# Sequence changes in a minibinder against an Aquabacterium HutD family protein

The target was a HutD family protein from Aquabacterium.

Target sequence: MITHVVALPKGLTQLSLAALPRERWRNGKGWTRPVAQGGPAGAPSWRVSLAEITEAAPFSAFPGMDRTTVLVDGGPVSLVAPHQQWALSERGDRAHYGGELSLHNTAPERDTLFWNVMTARGRVSASVHLLHGALALPEQGHSLVWVLRGGYTLAGQPLPGLIHLGPQEGLHWRGGQHKLMLRATEPDSLLLHTLLTE

Starting binder sequence: DDDDRRRRRRRRRRRDRDRGGGGSTAQSIKLVMFFIEVFGEMAEELLKQLEKSDDPEAKKKIAKDLAILDEMFVDETRDLRDALRR

Predicted complex (target, then binder):
Amino acid sequence: MITHVVALPKGLTQLSLAALPRERWRNGKGWTRPVAQGGPAGAPSWRVSLAEITEAAPFSAFPGMDRTTVLVDGGPVSLVAPHQQWALSERGDRAHYGGELSLHNTAPERDTLFWNVMTARGRVSASVHLLHGALALPEQGHSLVWVLRGGYTLAGQPLPGLIHLGPQEGLHWRGGQHKLMLRATEPDSLLLHTLLTE
Amino acid sequence: DDDDRRRRRRRRRRRDRDRGGGGSTAQSIKLVMFFIEVFGEMAEELLKQLEKSDDPEAKKKIAKDLAILDEMFVDETRDLRDALRR
Repeated sequence: MITHVVALPKGLTQLSLAALPRERWRNGKGWTRPVAQGGPAGAPSWRVSLAEITEAAPFSAFPGMDRTTVLVDGGPVSLVAPHQQWALSERGDRAHYGGELSLHNTAPERDTLFWNVMTARGRVSASVHLLHGALALPEQGHSLVWVLRGGYTLAGQPLPGLIHLGPQEGLHWRGGQHKLMLRATEPDSLLLHTLLTE
Repeated sequence: DDDDRRRRRRRRRRRDRDRGGGGSTAQSIKLVMFFIEVFGEMAEELLKQLEKSDDPEAKKKIAKDLAILDEMFVDETRDLRDALRR
């Protein structure tokens, strides 16, 4: 039997919720799955993670960082701070805030998964977009892609074949000259694209 | 009063982005042309693999990928037509 070994281009990593190891929060009230990070070891200039929440819990503060939190599964849930709150009820709902902000999540009605993006203020920029149809992966920066609903097909050179992503799957593209693109396979497909640039 | 001005500016920017603009037609055409190029190049590569392969299971996977690419190509040419009508 001859098997074809499919090699991904350098800089492309496939992601899935099931394959990402999780770490318990110090307070015991949730879990984090690190997805990717960049910058110096021990002091990353940016980090993306998935957080699993089943109860009300405070968020840790991260001075000097900007933060975006996106509802990717579960909810409804609110993020509450002294003078501001965000109601997150549908996939893709999000909050953007400074990492110094003291806040907590309310008890969610369902087990909840957040996509968290943290960037060092003034050093790394993040854009977080919801997309329904198609995405040409940028040649510069880090693209982190997560499928929220439906499905997507990844095509381009030098892929030896098509790669399919369903809900709770994604990829990390570290940039490069390869022409890579994602296209929805279903009309109601929904994709979360985080682009990190220095 | 500064808070009201900041709220009005943020709301105005969101509304402007939501309505789109005349510039989106040119961006849409460029994106569709990029997709058509990628699909064509990938289809050529898959056809070369199909011609060289003797493995029936590999041939099935390649044929399935080519069929999916064909459907994606049809979708992109429809999107190009729609973008040109705007």

All structures and binding effects described here came from computation, not experiment.

## Design 1

Under Glu41→Ala, Asp65→Lys and Met72→Glu, the binder's predicted affinity moved downward, and the starting sequence remained the template. In the template, Glu41 on helix 1 formed a salt bridge with target Lys179. On helix 2, Asp65 hydrogen-bonded to the backbone of target Leu162, and Met72 lay against target Thr153 and Arg183. The variant could not be placed reliably, and the loss could not be assigned to one change.

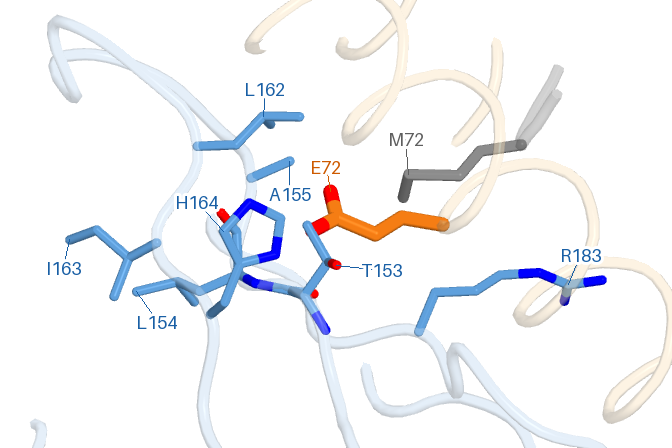
Met72→Glu overlaid on the template's pose near target Thr153, Leu162 and Arg183, with the old side chain gray, the new one orange and target residues blue. Here and below, any dashes link polar atoms that lie close in one sampled model; some don't hold up in repeat predictions, and the text doesn't count them.

## Design 2

Benchmarked against the template, the Val38→Leu, Met42→Asn and Glu76→Asp variant ranked lower for predicted binding and was dropped. Val38 had rested on target Lys179 and Met181, while Glu76 had paired with target Arg183. Met42 had covered target Ala155, Gly156, Leu159, Gly161 and Leu162, a largely nonpolar patch that a short, polar asparagine would probably fill poorly. No dependable pose emerged to test that reading.

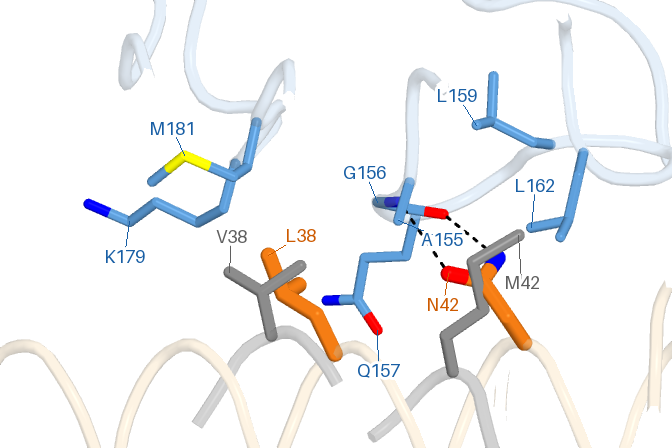
Met42→Asn and Val38→Leu among target Ala155, Leu159, Leu162, Lys179 and Met181.

## Design 3

With Asp65→Thr alone, the binder appeared to bind the target less tightly in the prediction, so the template stood. The variant's placement was uncertain. Aspartate had both touched target Leu162 and hydrogen-bonded to its backbone, and the branched, uncharged threonine may have been unable to reproduce that arrangement.

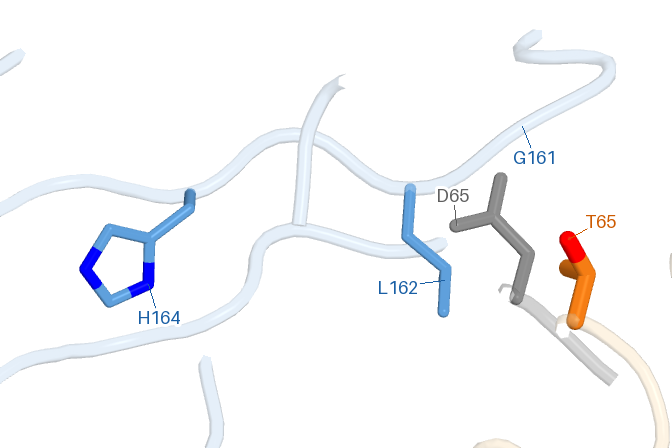
Asp65→Thr beside target Gly161, Leu162 and His164.

## Design 4

Under Glu41→Ala alone, computed affinity stayed about level, and the change was not adopted. Alanine gave up the contact with target Gln157 and the salt bridge with target Lys179. The pose shifted: binder Val38 and Phe39 reached target Gly156 and Ala155, and binder Asp65 moved its hydrogen bond to target His164. Binder Glu37 and Met72 lost their packing on target Lys179 and Thr153, respectively. The Glu41 salt bridge thus seemed dispensable, perhaps because new contacts compensated.

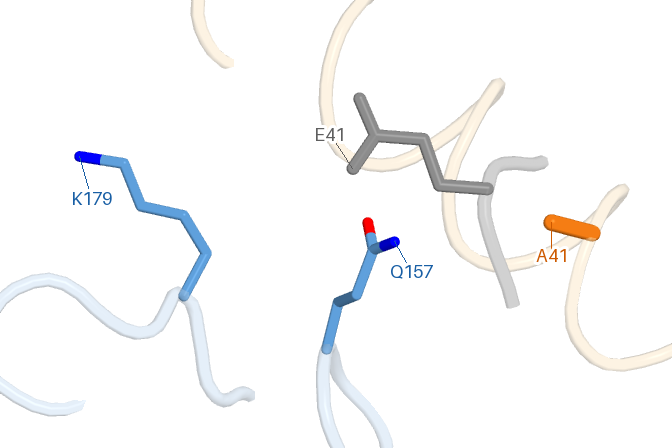
Glu41→Ala near target Gln157 and Lys179.

## Design 5

The Phe34→Trp, Ala58→Val and Glu76→Gly variant ranked below the template for modelled binding and was set aside. Phe34 on helix 1 had packed against target Ala136 and Lys179, whereas Ala58 on helix 2 had no persistent contact. Tryptophan may have been too bulky, and glycine both removed the carboxylate that paired with target Arg183 and risked loosening helix 2. Without a trustworthy pose, these remained inferences.

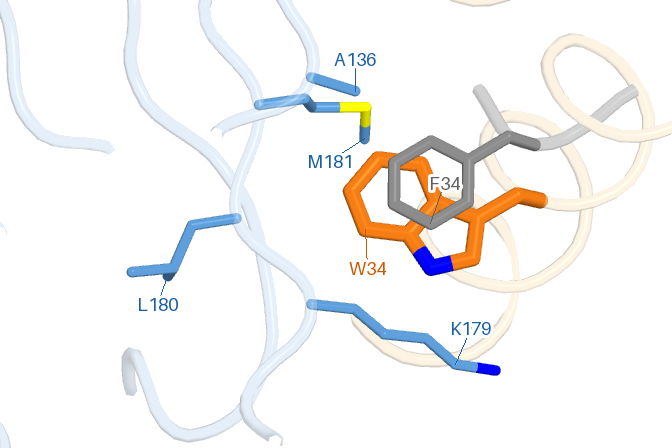
Phe34→Trp near target Ala136, Lys179 and Met181.

## Design 6

With Phe39→Glu, Gln49→Met and Leu69→Met, the binder was predicted to bind more tightly, and this design became the template. Each new side chain kept its predecessor's partner: Glu39 met target Met181, Met49 grazed target Pro160, and Met69 lay on target Leu162. Binder Arg78 was no longer close to target Arg183, which may have eased charge repulsion, while binder Glu37 lost its packing on target Lys179. The contacts did not single out a responsible change.

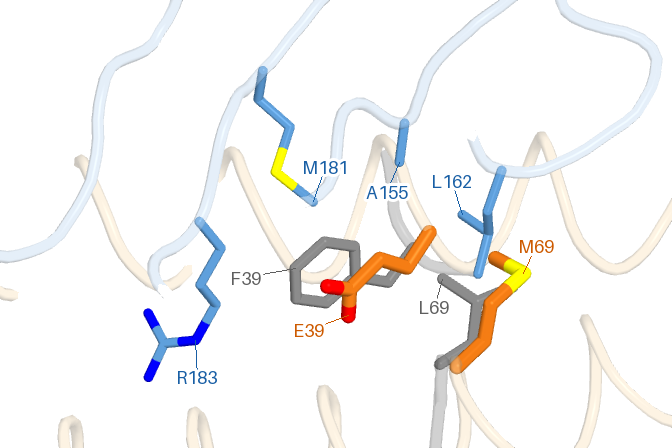
Phe39→Glu and Leu69→Met with target Ala155, Leu162, Met181 and Arg183.

## Design 7

Under Phe35→Met, Met42→Trp and Met49→Val, all on helix 1, predicted affinity fell sharply, and design 6 remained the template. Phe35 had contacted target Ala134, Leu135 and Met181, and Met49 had only brushed target Pro160. The variant had no well-defined binding position. One plausible cause was that a rigid indole could not follow the target surface around Gly156 and Gly161 as the flexible Met42 had.

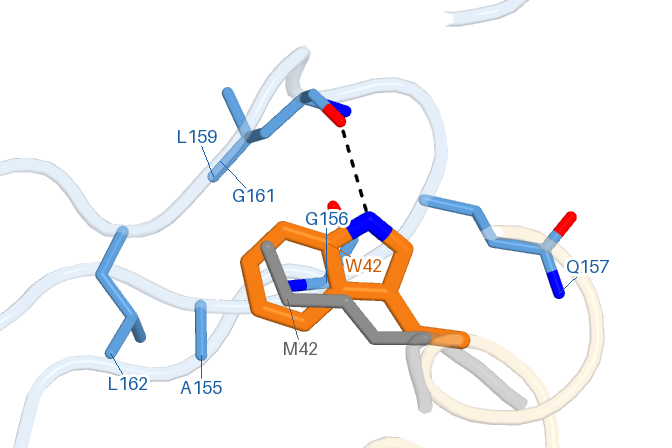
Met42→Trp against target Ala155, Gly156, Leu159, Gly161 and Leu162.

## Design 8

Compared with the template, the Glu45→Ala variant ranked higher for computed binding and was carried forward. Glu45 on helix 1 had only skimmed target Gln157, whereas alanine packed against it. A small, helix-favoring side chain probably fitted this spot better than a long, charged one with no evident partner.

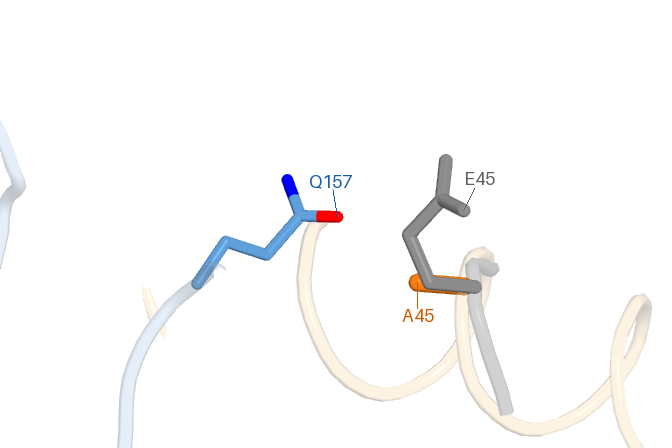
Glu45→Ala next to target Gln157.

## Design 9

With Arg11→Ala, Arg14→Lys and Met72→Asp, the modelled binder appeared to hold the target less tightly, and design 8 stayed the template. Positions 11 and 14 on helix 1 made no lasting target contact before or after. Met72 had lightly touched target Thr153, Ala155, Leu162, Met181 and Arg183, but aspartate retained only slight contact with Arg183. Binder Asp79 also lost its salt bridge to that arginine. Together with design 1, this suggested that position 72 suited a nonpolar chain better than an acid, although neither design isolated it.

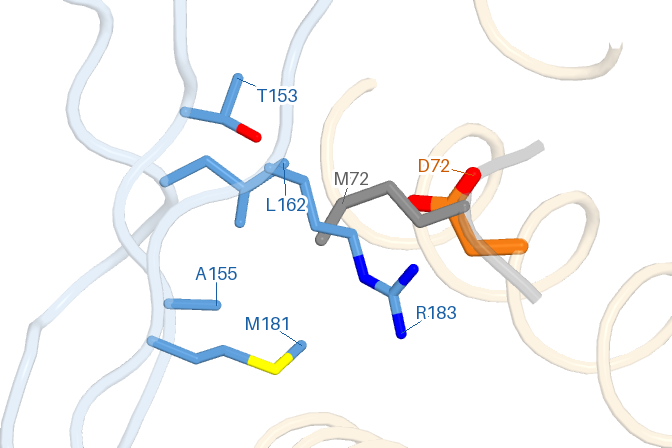
Met72→Asp among target Thr153, Ala155, Leu162, Met181 and Arg183.

## Design 10

Under Phe34→Val, Glu37→Asp and Glu41→Gln, expected affinity dropped steeply, and the changes were discarded. Valine lost the phenyl ring's contacts with target Ala136 and Lys179, and Asp37 lost the salt bridge to that lysine, presumably because both were too short. Gln41 remained marginally in touch with target Gln157 but not Lys179. A new contact between binder Phe35 and target Arg183 evidently did not compensate.

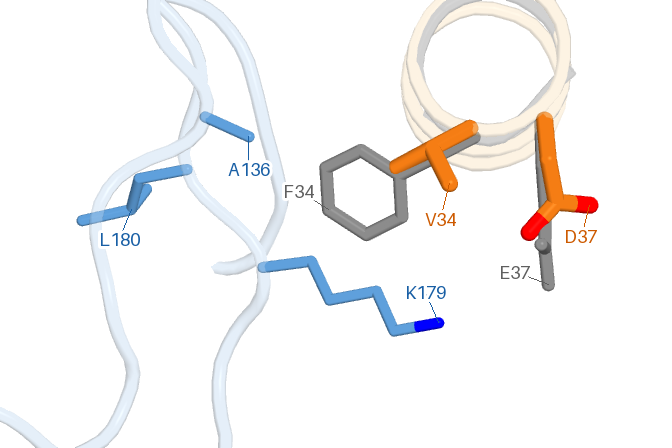
Phe34→Val and Glu37→Asp near target Ala136 and Lys179.

## Design 11

Set against the template, the Arg15→Leu, Glu41→Leu and Met42→Gln variant ranked far lower for predicted binding and was not kept. Position 15 stayed out of steady contact, and Leu41 packed on target Gln157, which glutamate had only grazed. Gln42 kept contact with target Ala155 and Gly156 and hydrogen-bonded to the backbone of Gly156 and Gly161, but no longer packed on Leu159 or Leu162. The new hydrogen bonds probably did not repay the lost hydrophobic contact.

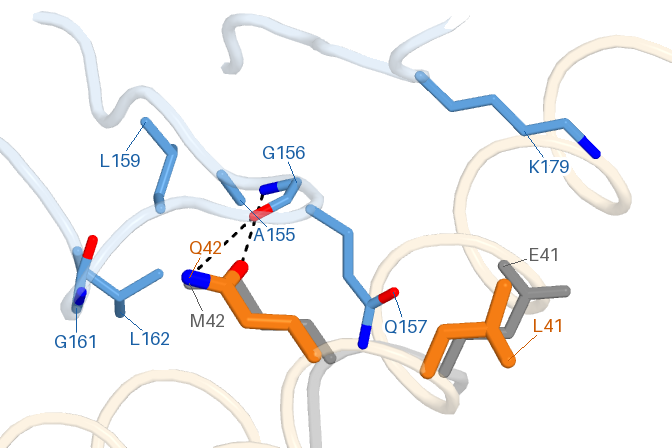
Met42→Gln and Glu41→Leu with target Gly156, Gln157, Leu159, Gly161 and Leu162.

## Design 12

With Arg12→His, Arg15→Tyr and Met69→Trp, the binder was computed to bind much less tightly, leaving the template unchanged. Neither arginine had engaged the target consistently, whereas Met69 had rested on target Leu162. Crowding by tryptophan there was a reasonable explanation, but the variant's pose was too uncertain to confirm it.

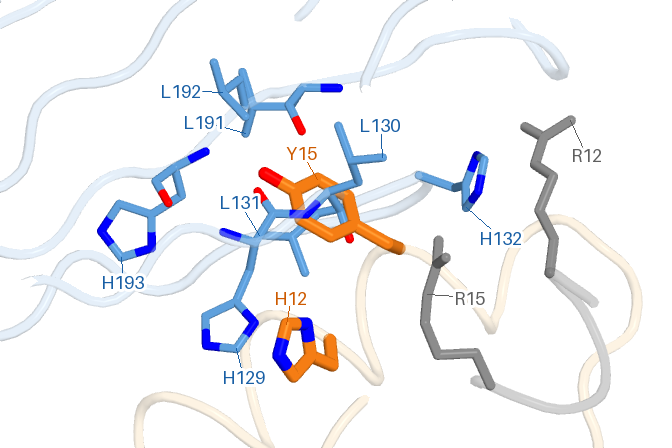
Arg15→Tyr and Arg12→His overlaid on the template's pose, with target His129, Leu130, His132 and His193 among the residues drawn.

## Design 13

Under Val32→Thr, Met33→Leu and Glu41→Asp, predicted affinity moved upward, and this design replaced the template. Positions 32 and 33 on helix 1 had no stable target contact in either form. Asp41 still brushed target Gln157 but no longer reached Lys179, and binder Asp65 lost a contact with target Gly161. These contacts did not explain the gain.

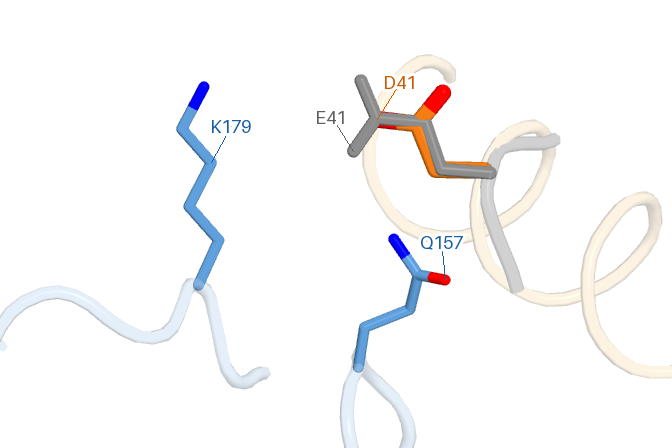
Glu41→Asp near target Gln157 and Lys179.

## Design 14

Benchmarked against the template, the Phe35→Trp, Asp41→Gln and Asp75→Trp variant ranked much lower for modelled binding and was abandoned. Phe35 had sat against target Ala134, Leu135, Ala136 and Met181, where a larger ring may not have fitted. Asp41 had been in slight contact with target Gln157, as had Asp75 on helix 2 with target Arg183. No reliable complex was obtained, so the cause stayed unresolved.

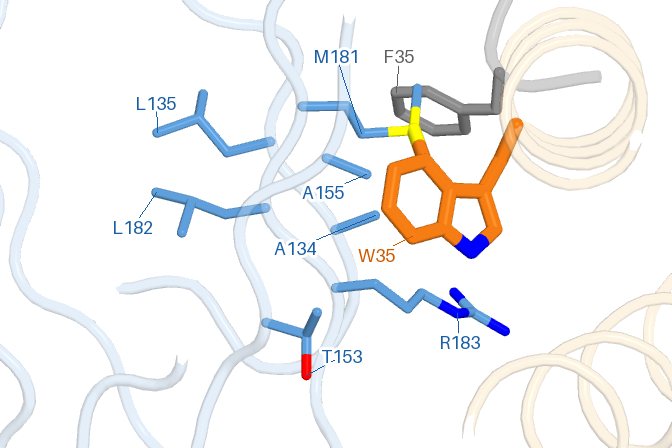
Phe35→Trp near target Ala134, Leu135, Met181 and Arg183.

## Design 15

With Arg17→Tyr, Lys61→Leu and Met69→Tyr, the binder appeared in the prediction to bind far less tightly, and design 13 remained the template. Arg17 on helix 1 had no regular partner. On helix 2, Lys61 had grazed target Leu162 and Met69 had packed on it. The variant could not be positioned with confidence, but like design 12 it suggested that an aromatic ring fitted poorly at position 69.

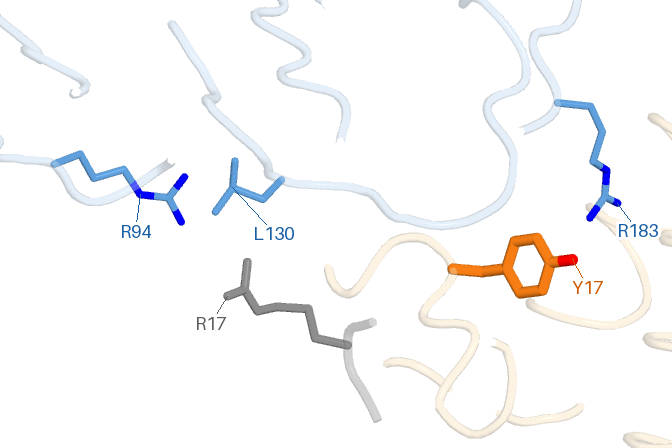
Arg17→Tyr overlaid on the template's pose, with target Arg94, Leu130 and Arg183.

## Design 16

Under Arg12→Asp, Phe35→Leu and Ile68→Arg, computed affinity rose, and the changes were retained. Position 12 still made no steady contact. Leu35 kept target Ala136 and Met181 but gave up Ala134 and Leu135. On helix 2, Ile68 had packed only on target Leu162; arginine kept that contact, extended to target Thr153 and Thr185, and hydrogen-bonded to Thr153 and the backbone of target Ala184. Binder Met72 gained packing on target Met181, while binder Met42 lost target Ala155. Arginine's long stem and polar tip offered a plausible source of the gain, though this change was not tested alone.

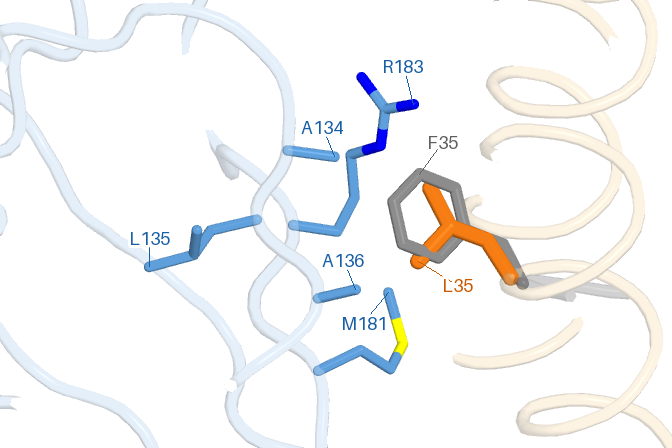
Phe35→Leu with target Ala134, Leu135, Ala136, Met181 and Arg183.

## Final design and interface preferences

Design 16 was the best overall, with a confidently modelled interface and predicted binding far better than at the start. It carried Arg12→Asp, Val32→Thr, Met33→Leu, Phe35→Leu, Phe39→Glu, Glu41→Asp, Glu45→Ala, Gln49→Met, Ile68→Arg and Leu69→Met.

Final binder sequence: DDDDRRRRRRRDRRRDRDRGGGGSTAQSIKLTLFLIEVEGDMAEALLKMLEKSDDPEAKKKIAKDLARMDEMFVDETRDLRDALRR

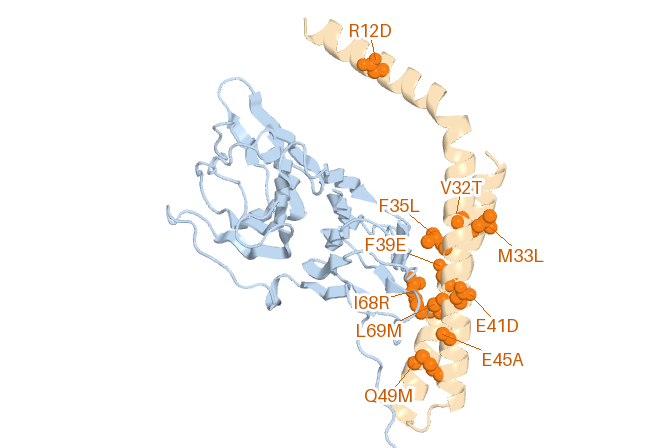
The final complex, with the target pale blue, the binder pale orange and side chains that differ from the start shown as orange spheres.

On helix 1, the predictions favored moderately sized nonpolar side chains: Phe34, Leu35 and Val38 over target Ala136, Lys179 and Met181, and the flexible Met42 against target Leu159 and Leu162. They also favored a small residue at binder position 45, beside target Gln157. Binder Glu37 supplied a salt bridge to target Lys179, whereas position 41 did not need one.

On helix 2, the favored arrangement surrounded target Leu162 with binder Asp65, which hydrogen-bonded to its backbone, a nonaromatic Met69, and Arg68, which also reached target Thr153 and Ala184. Around target Arg183, it combined the nonpolar binder Met72 with salt bridges from binder Glu76 and Asp79, although binder Arg78 again lay near that like charge.

The predictions disfavored threonine at binder position 65. On the weaker evidence of combined changes, they also argued against tryptophan at 34, 35 or 42, aromatic rings at 69, polar amides at 42, acids at 72, and shortened side chains at 34, 37 or 76.